The target is an acid phosphatase from Sphingomonadaceae: MQTRKLIAAAFLLSASAGVLAKDKAPSLLSSADLDPQTVLPAPPAKGSLQGVNELRELHNVQRQRTPAAVKSAKWDSDAKSAMIFAEVLGPAFDLDKLPATKRLFDLVRATEKDVADRGKDEFKRPRPWIVDPTVKSCSRSDEPLSSYPSGHTTMAYSMAGVLARLVPAKASAIMARAARYGESRIVCEQHFRSDVTAGEALGLLVAERLMTKPEFVAAFDAAKAELRSVSLSGD

The starting binder is: MTAEELFDKYAEDLKDKKIKKIYKKLVKELLKVPPDNPEEQKKAYDEIKKIAKENGLNPDRVLAKVLAIVMEIKRELRLSEEK

All structures and binding effects here are computed rather than measured, and could be mistaken.

Which direction does binding move with p.Pro38Ser, p.Asn58Arg, p.Glu72Gln and p.Arg75Lys in the binder? In the template, meaning the best design so far, Pro38 rests on target Arg165 and Pro168, Asn58 grazes Thr38, Glu72 hydrogen-bonds to Thr197, and Arg75 lies near Arg193.

Sharply downward, the prediction says. The candidate finds no reliable pose, so no single mutation can be blamed.

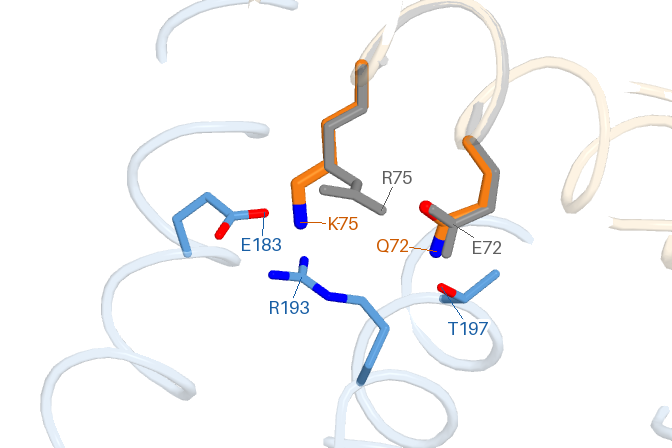
Binder p.Glu72Gln and p.Arg75Lys are overlaid on the template's pose near Arg193 and Thr197, with old side chains gray, new ones orange and target residues blue. Here and below, any dashes link polar atoms that lie close in one sampled model; the discussion ignores those that don't recur across predictions.

What is the effect of p.Pro38Met, p.Arg61Tyr, p.Leu63Met and p.Met71Trp? The original residues meet, respectively, target Arg165 and Pro168, Val39 and the Thr38 backbone, Leu205, and Leu204.

Very unfavourable: predicted binding suffers, and the placement becomes uncertain. The added bulk may be too much for this surface.

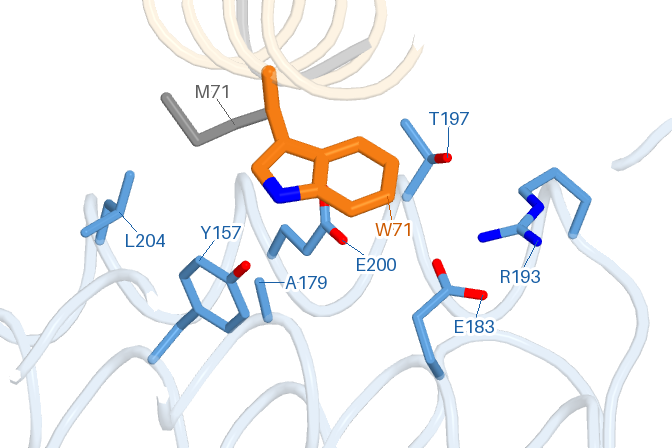
Binder p.Met71Trp is overlaid on the template's pose near target Tyr157, Glu200 and Leu204.

Are p.Asp60Asn, p.Ala64Val, p.Met71Glu and p.Glu72Val harmful or helpful? Asp60 forms a salt bridge with target Arg209, Ala64 skims Val39, Ala201 and Leu205, Met71 leans on Leu204, and Glu72 bonds to Thr197.

Very harmful, apparently: no convincing complex is predicted. Giving up two polar interactions while placing a charge beside a leucine could explain it.

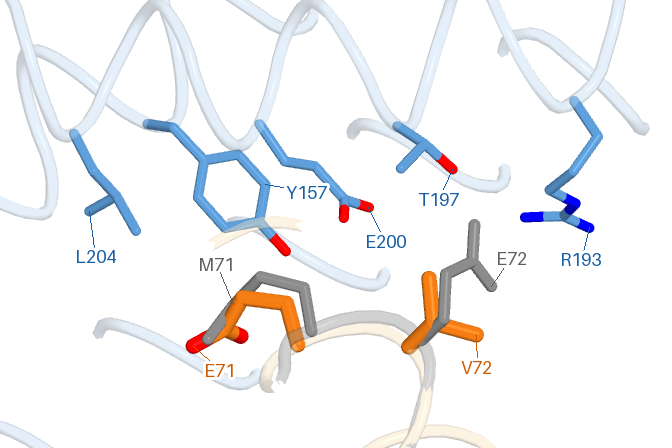
Binder p.Met71Glu and p.Glu72Val are overlaid on the template's pose near target Thr197 and Leu204.

Does p.Glu72Asn alone strengthen or weaken the complex? Glu72, on the binder's fourth helix, packs against target Thr197 and hydrogen-bonds to it.

It does neither in the prediction. The shorter Asn only brushes Thr197, suggesting that this bond is dispensable.

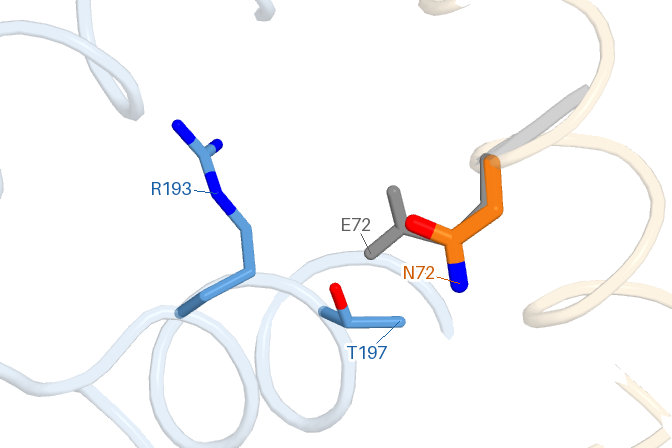
Binder p.Glu72Asn is shown with target Arg193 and Thr197.

Which way does binding go with p.Ala68Met? Ala68, one turn earlier on that helix, hardly reaches target Thr197 and Ala201.

Upward, as computed, and this candidate becomes the template. Met68 packs against Pro41, Thr197 and Ala198. Its long, flexible, nonpolar side chain probably fills space that alanine leaves empty.

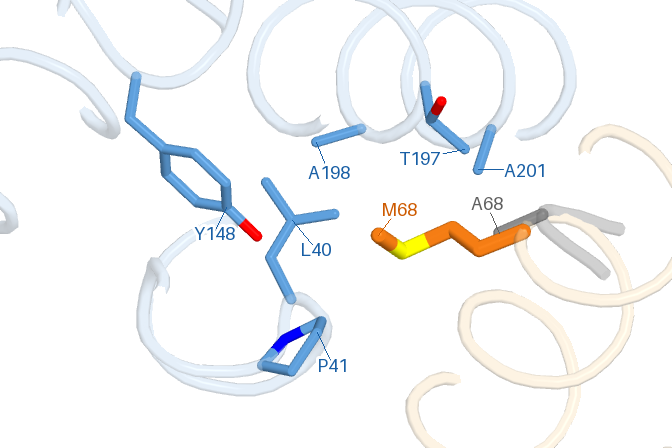
Binder p.Ala68Met is shown with target Pro41, Thr197, Ala198 and Ala201.

How do p.Pro35Ile, p.Arg61Lys, p.Met71Leu and p.Glu72Asp affect binding? The loop residue Pro35 grazes target Ala171 and Ser172, Arg61 bonds to the Thr38 backbone, Met71 now rests on Glu200, and Glu72 bonds to Thr197.

Favourably: predicted binding improves, and all four join the template. Ile35 reaches Met175, Leu71 packs on Glu200 and Ala201, and Asp72 keeps the Thr197 bond, while Lys61 loses its backbone bond. Binder Asp36 also settles against Ala171 and Ser172, and Glu12 against Leu49. Extra packing may be responsible, but the credit belongs to the group.

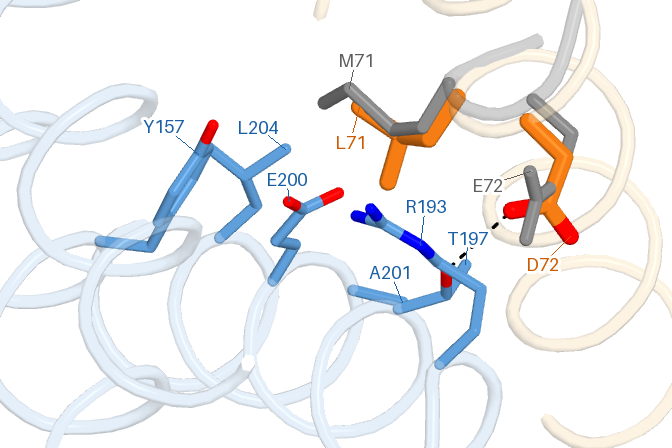
Binder p.Met71Leu and p.Glu72Asp are shown with target Thr197, Glu200 and Ala201.

Does p.Asp36Ser help or harm? Asp36 lies against target Ala171 and Ser172, hydrogen-bonding to the latter.

Neither, going by the prediction, so the template stays. Ser36 makes the same contacts, so a small polar group seems sufficient without the charge.

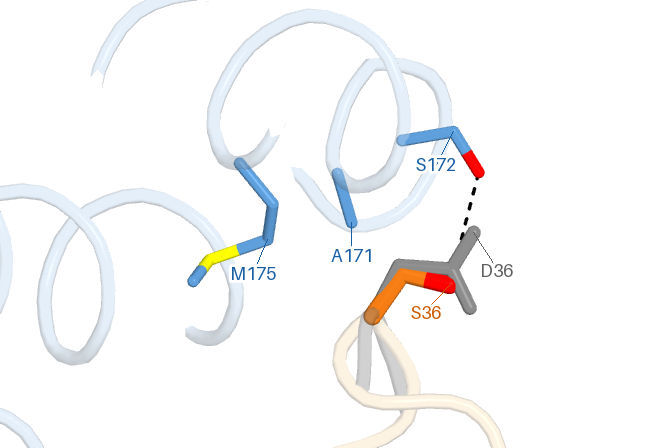
Binder p.Asp36Ser is shown with target Ala171, Ser172 and Met175.

Is the complex stronger or weaker with p.Arg75Ile? Arg75 packs against target Arg193, although both are positive.

It is predicted to be weaker, and the mutation is dropped. Ile75 only skims Glu183 and Arg193. Arginine's reach may be worth more than the repulsion costs.

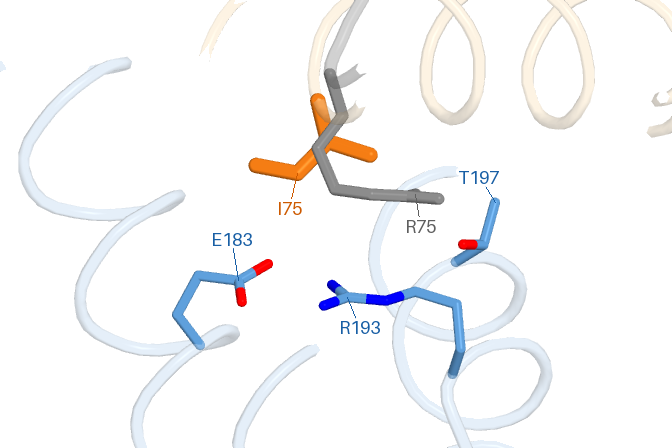
Binder p.Arg75Ile is shown with target Glu183, Arg193 and Thr197.

Where does binding head with p.Leu63Lys, p.Ala64Tyr, p.Met68Ala and p.Asp72Asn? The template residues touch, in order, target Leu205, Val39, the Pro41/Thr197/Ala198 patch, and Thr197.

Steeply downward in the prediction, and the binder shifts position. Lys63 pairs with Glu208 but approaches the positive Arg209, and Tyr64 spreads from Val39 to Ala201, while Ala68 and Asn72 scarcely touch anything. The new contacts apparently cannot offset the losses, which include Met68's packing.

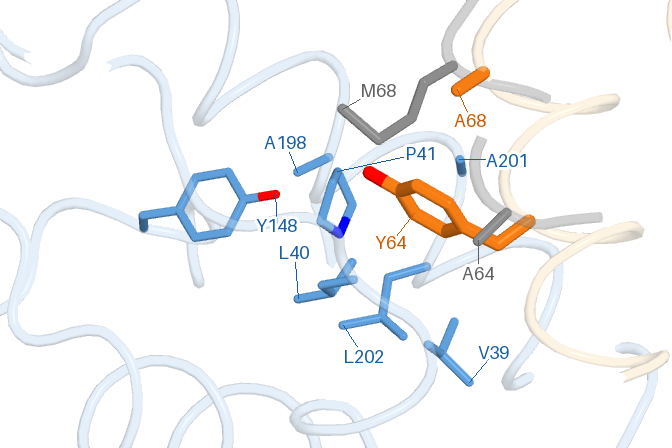
Binder p.Ala64Tyr and p.Met68Ala are shown with target Val39, Pro41, Ala198 and Ala201.

What does p.Glu39Asp do? Binder Glu39, on the third helix, has no lasting contact with the target.

It is neutral: predicted binding is essentially unaltered. Asp39 keeps the charge and likewise stays clear of the target.

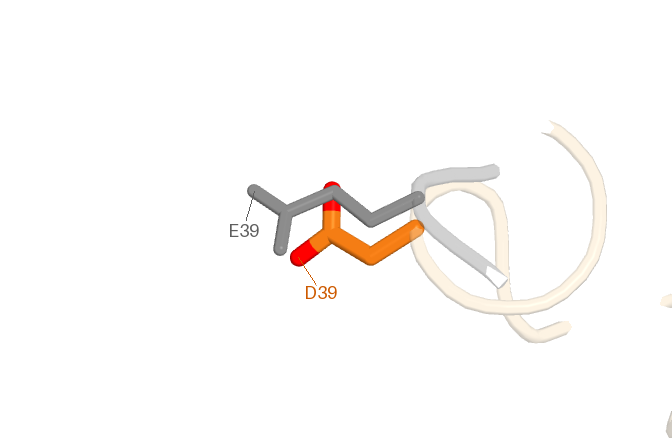
Binder p.Glu39Asp is shown, with no target residue near enough to draw.

Are p.Tyr45Asn, p.Lys65Arg, p.Met68Gln and p.Leu71Met helpful or harmful? Tyr45 rests on target Glu208, Lys65 on Pro41, Met68 on its three-residue patch, and Leu71 on Glu200 and Ala201.

Decidedly harmful, the prediction suggests. Asn45 loses contact, Arg65 only grazes Pro41, and Met71 keeps just Glu200. Gln68 hydrogen-bonds to Thr197 but leaves Pro41 and Ala198. That bond seems a poor trade for so much packing.

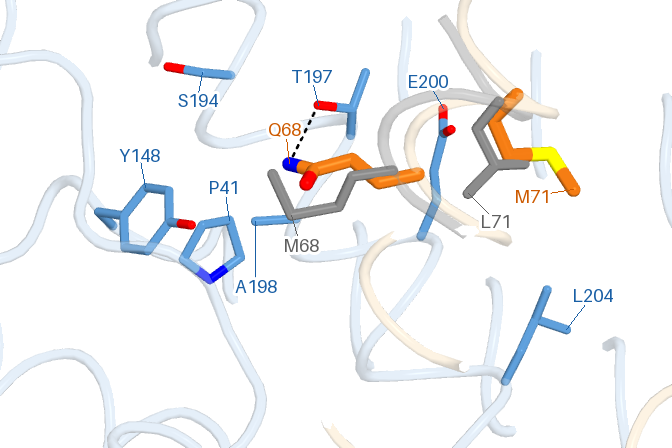
Binder p.Met68Gln and p.Leu71Met are shown with target Pro41, Thr197, Ala198 and Glu200.

Do p.Pro38Thr, p.Leu63Ile, p.Ala64Met and p.Asp72Asn tighten or loosen the complex? Pro38 now sits on target Ala164 and Arg165, Leu63 on Leu205, Ala64 on Val39, and Asp72 on Thr197.

Neither, as modelled, and the template stands. Thr38 keeps proline's partners and Asn72 bonds to Thr197. Met64 adds Leu40, Ala201, Leu202 and Leu205, while Ile63 draws back from Leu205, so gains and losses may cancel.

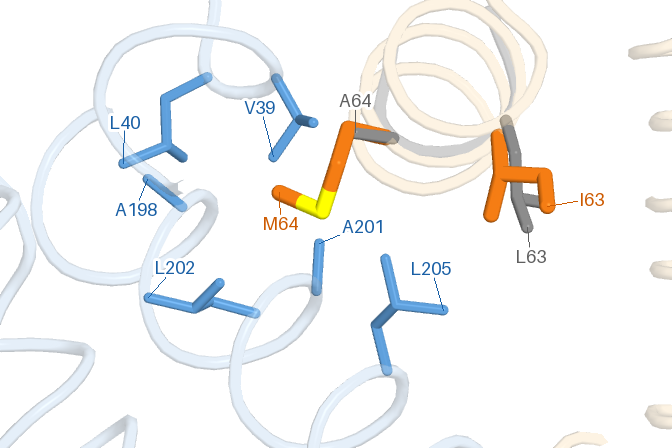
Binder p.Ala64Met and p.Leu63Ile are shown with target Val39, Leu40, Leu202 and Leu205.

In which direction do p.Asp36His, p.Tyr45Ile, p.Met68Ala and p.Leu71Arg take binding? Asp36 bonds to target Ser172, Tyr45 meets Glu208, Met68 covers Pro41, Thr197 and Ala198, and Leu71 touches Glu200 and Ala201.

Far downward, by prediction, with no dependable pose. Undoing the methionine gain probably contributes, though the other mutations may too.

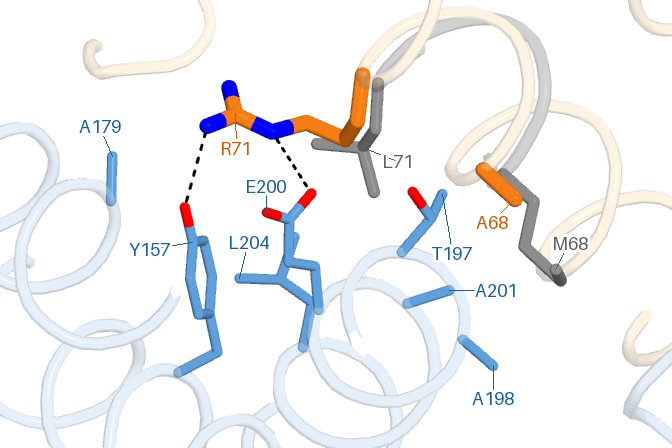
Binder p.Leu71Arg and p.Met68Ala are overlaid on the template's pose near target Thr197, Glu200 and Ala201.

What follows from p.Asn58His, p.Leu63Ser, p.Met68Tyr and p.Arg75Gly? Asn58 brushes target Thr38, Leu63 packs on Leu205, Met68 occupies its patch by Pro41, and Arg75 lies along Arg193.

The effect is strongly unfavourable for predicted binding. His58 and Tyr68 keep their predecessors' partners, but Ser63 and Gly75 lose contact. Those losses, and glycine's tendency to loosen helices, are plausible causes.

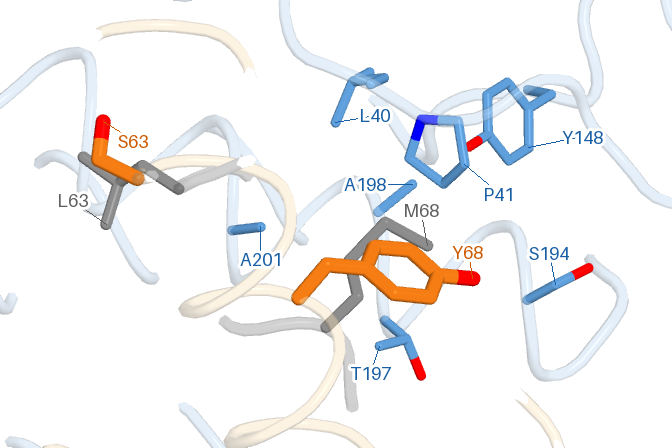
Binder p.Met68Tyr and p.Leu63Ser are shown with target Pro41, Thr197 and Ala198.

Is p.Tyr10Phe harmful or helpful? Tyr10, on the binder's first helix, makes no steady target contact.

Neither, the prediction indicates. Phe10 makes none either, so the missing hydroxyl seems to matter little.

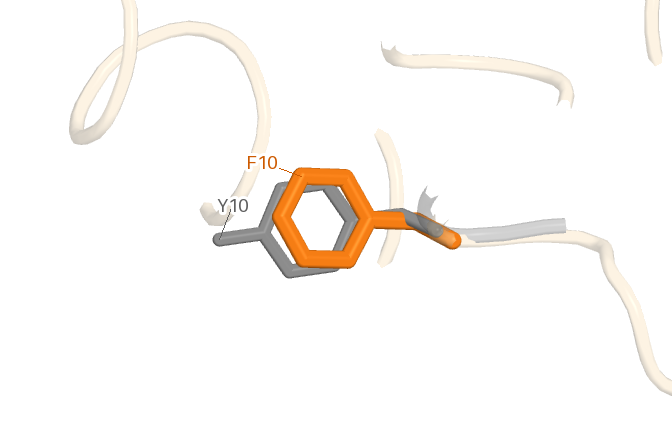
Binder p.Tyr10Phe is shown, with no target residue within drawing range.

Do p.Glu12Gln, p.Met68Gln, p.Leu71Met and p.Asp72Glu strengthen or weaken the complex? Glu12 touches target Leu49, Met68 and Leu71 cover Pro41, Thr197, Ala198, Glu200 and Ala201, and Asp72 bonds to Thr197.

They weaken it greatly in the prediction. Gln12 loses Leu49, Gln68 packs only on Ala201, Met71 meets Glu200 and Leu204, and Glu72 touches Thr197 without bonding. Glutamine again seems a poor substitute for Met68, although it is never tried alone.

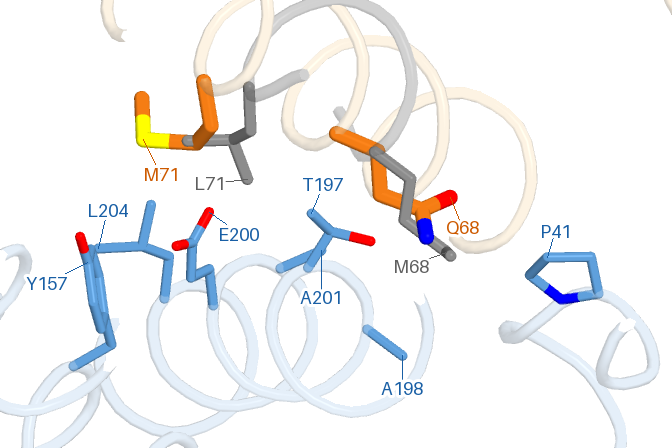
Binder p.Met68Gln and p.Leu71Met are shown with target Pro41, Glu200, Ala201 and Leu204.

Which way does binding move with p.Glu12Thr, p.Pro38Asp, p.Asn58Asp and p.Leu71Tyr? Glu12 meets target Leu49, Pro38 meets Ala164 and Arg165, Asn58 grazes Thr38, and Leu71 meets Glu200 and Ala201.

Nowhere; predicted binding stays about flat. Asp38 forms a salt bridge with Arg165, and Tyr71 reaches Tyr157, Met175 and Leu204. Lost contacts at binder positions 12, 36 and 65 may offset those gains.

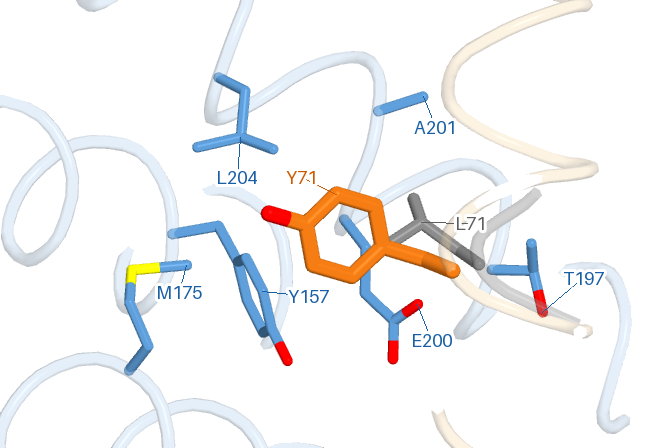
Binder p.Leu71Tyr is shown with target Tyr157, Met175 and Leu204.

What effect do p.Glu12Asp, p.Asp16Asn, p.Lys53Glu and p.Lys61Arg have? Glu12 rests on target Leu49, Asp16 and Lys53 have no steady partners, and Lys61 skims Thr38 and Val39.

A neutral one: predicted binding hardly changes, and the template stays. Asp12 retains Leu49, Asn16 and Glu53 remain out of contact, and Arg61 regains the Thr38 backbone bond, which seems to add little.

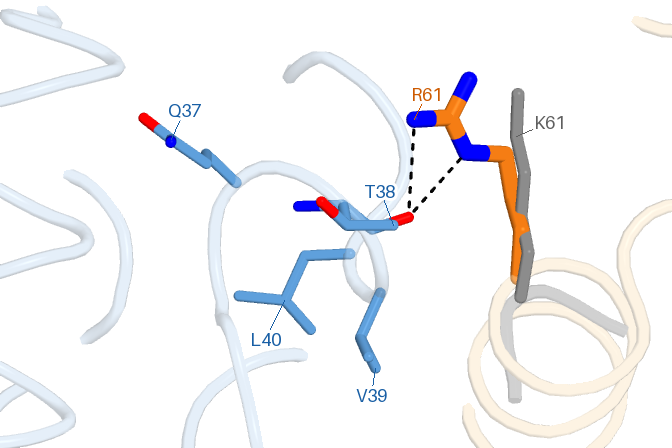
Binder p.Lys61Arg is shown with target Thr38 and Val39.

The best design overall, predicted to bind better than the start and with a confidently modelled interface, carries p.Pro35Ile, p.Arg61Lys, p.Ala68Met, p.Met71Leu and p.Glu72Asp: MTAEELFDKYAEDLKDKKIKKIYKKLVKELLKVPIDNPEEQKKAYDEIKKIAKENGLNPDKVLAKVLMIVLDIKRELRLSEEK

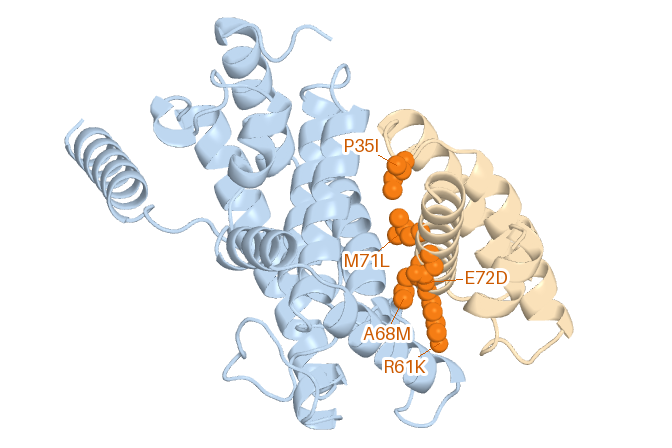
The final complex shows the target in pale blue, the binder in pale orange and the changed side chains as orange spheres.

What does this target want from a binder? The predictions favour nonpolar packing along the binder's fourth helix, above all methionine at 68 against target Pro41, Thr197 and Ala198. Beside it, Leu63 and Leu67 cover target Leu205, Leu71 meets Glu200 and Ala201, and Asp60 pairs with Arg209. Elsewhere, binder Ile35 and Tyr45 rest on target Met175 and Glu208, though neither is tested alone. Small polar residues suit binder positions 36 and 72, facing target Ser172 and Thr197, while the long Arg75 fares better than isoleucine.

The predictions argue against giving up Met68 or shortening Arg75. Charge at binder position 71 and polar residues at 63 also look risky, though they appear only alongside other mutations. Extra contacts alone do not ensure better predicted binding, and conservative swaps away from the interface change little.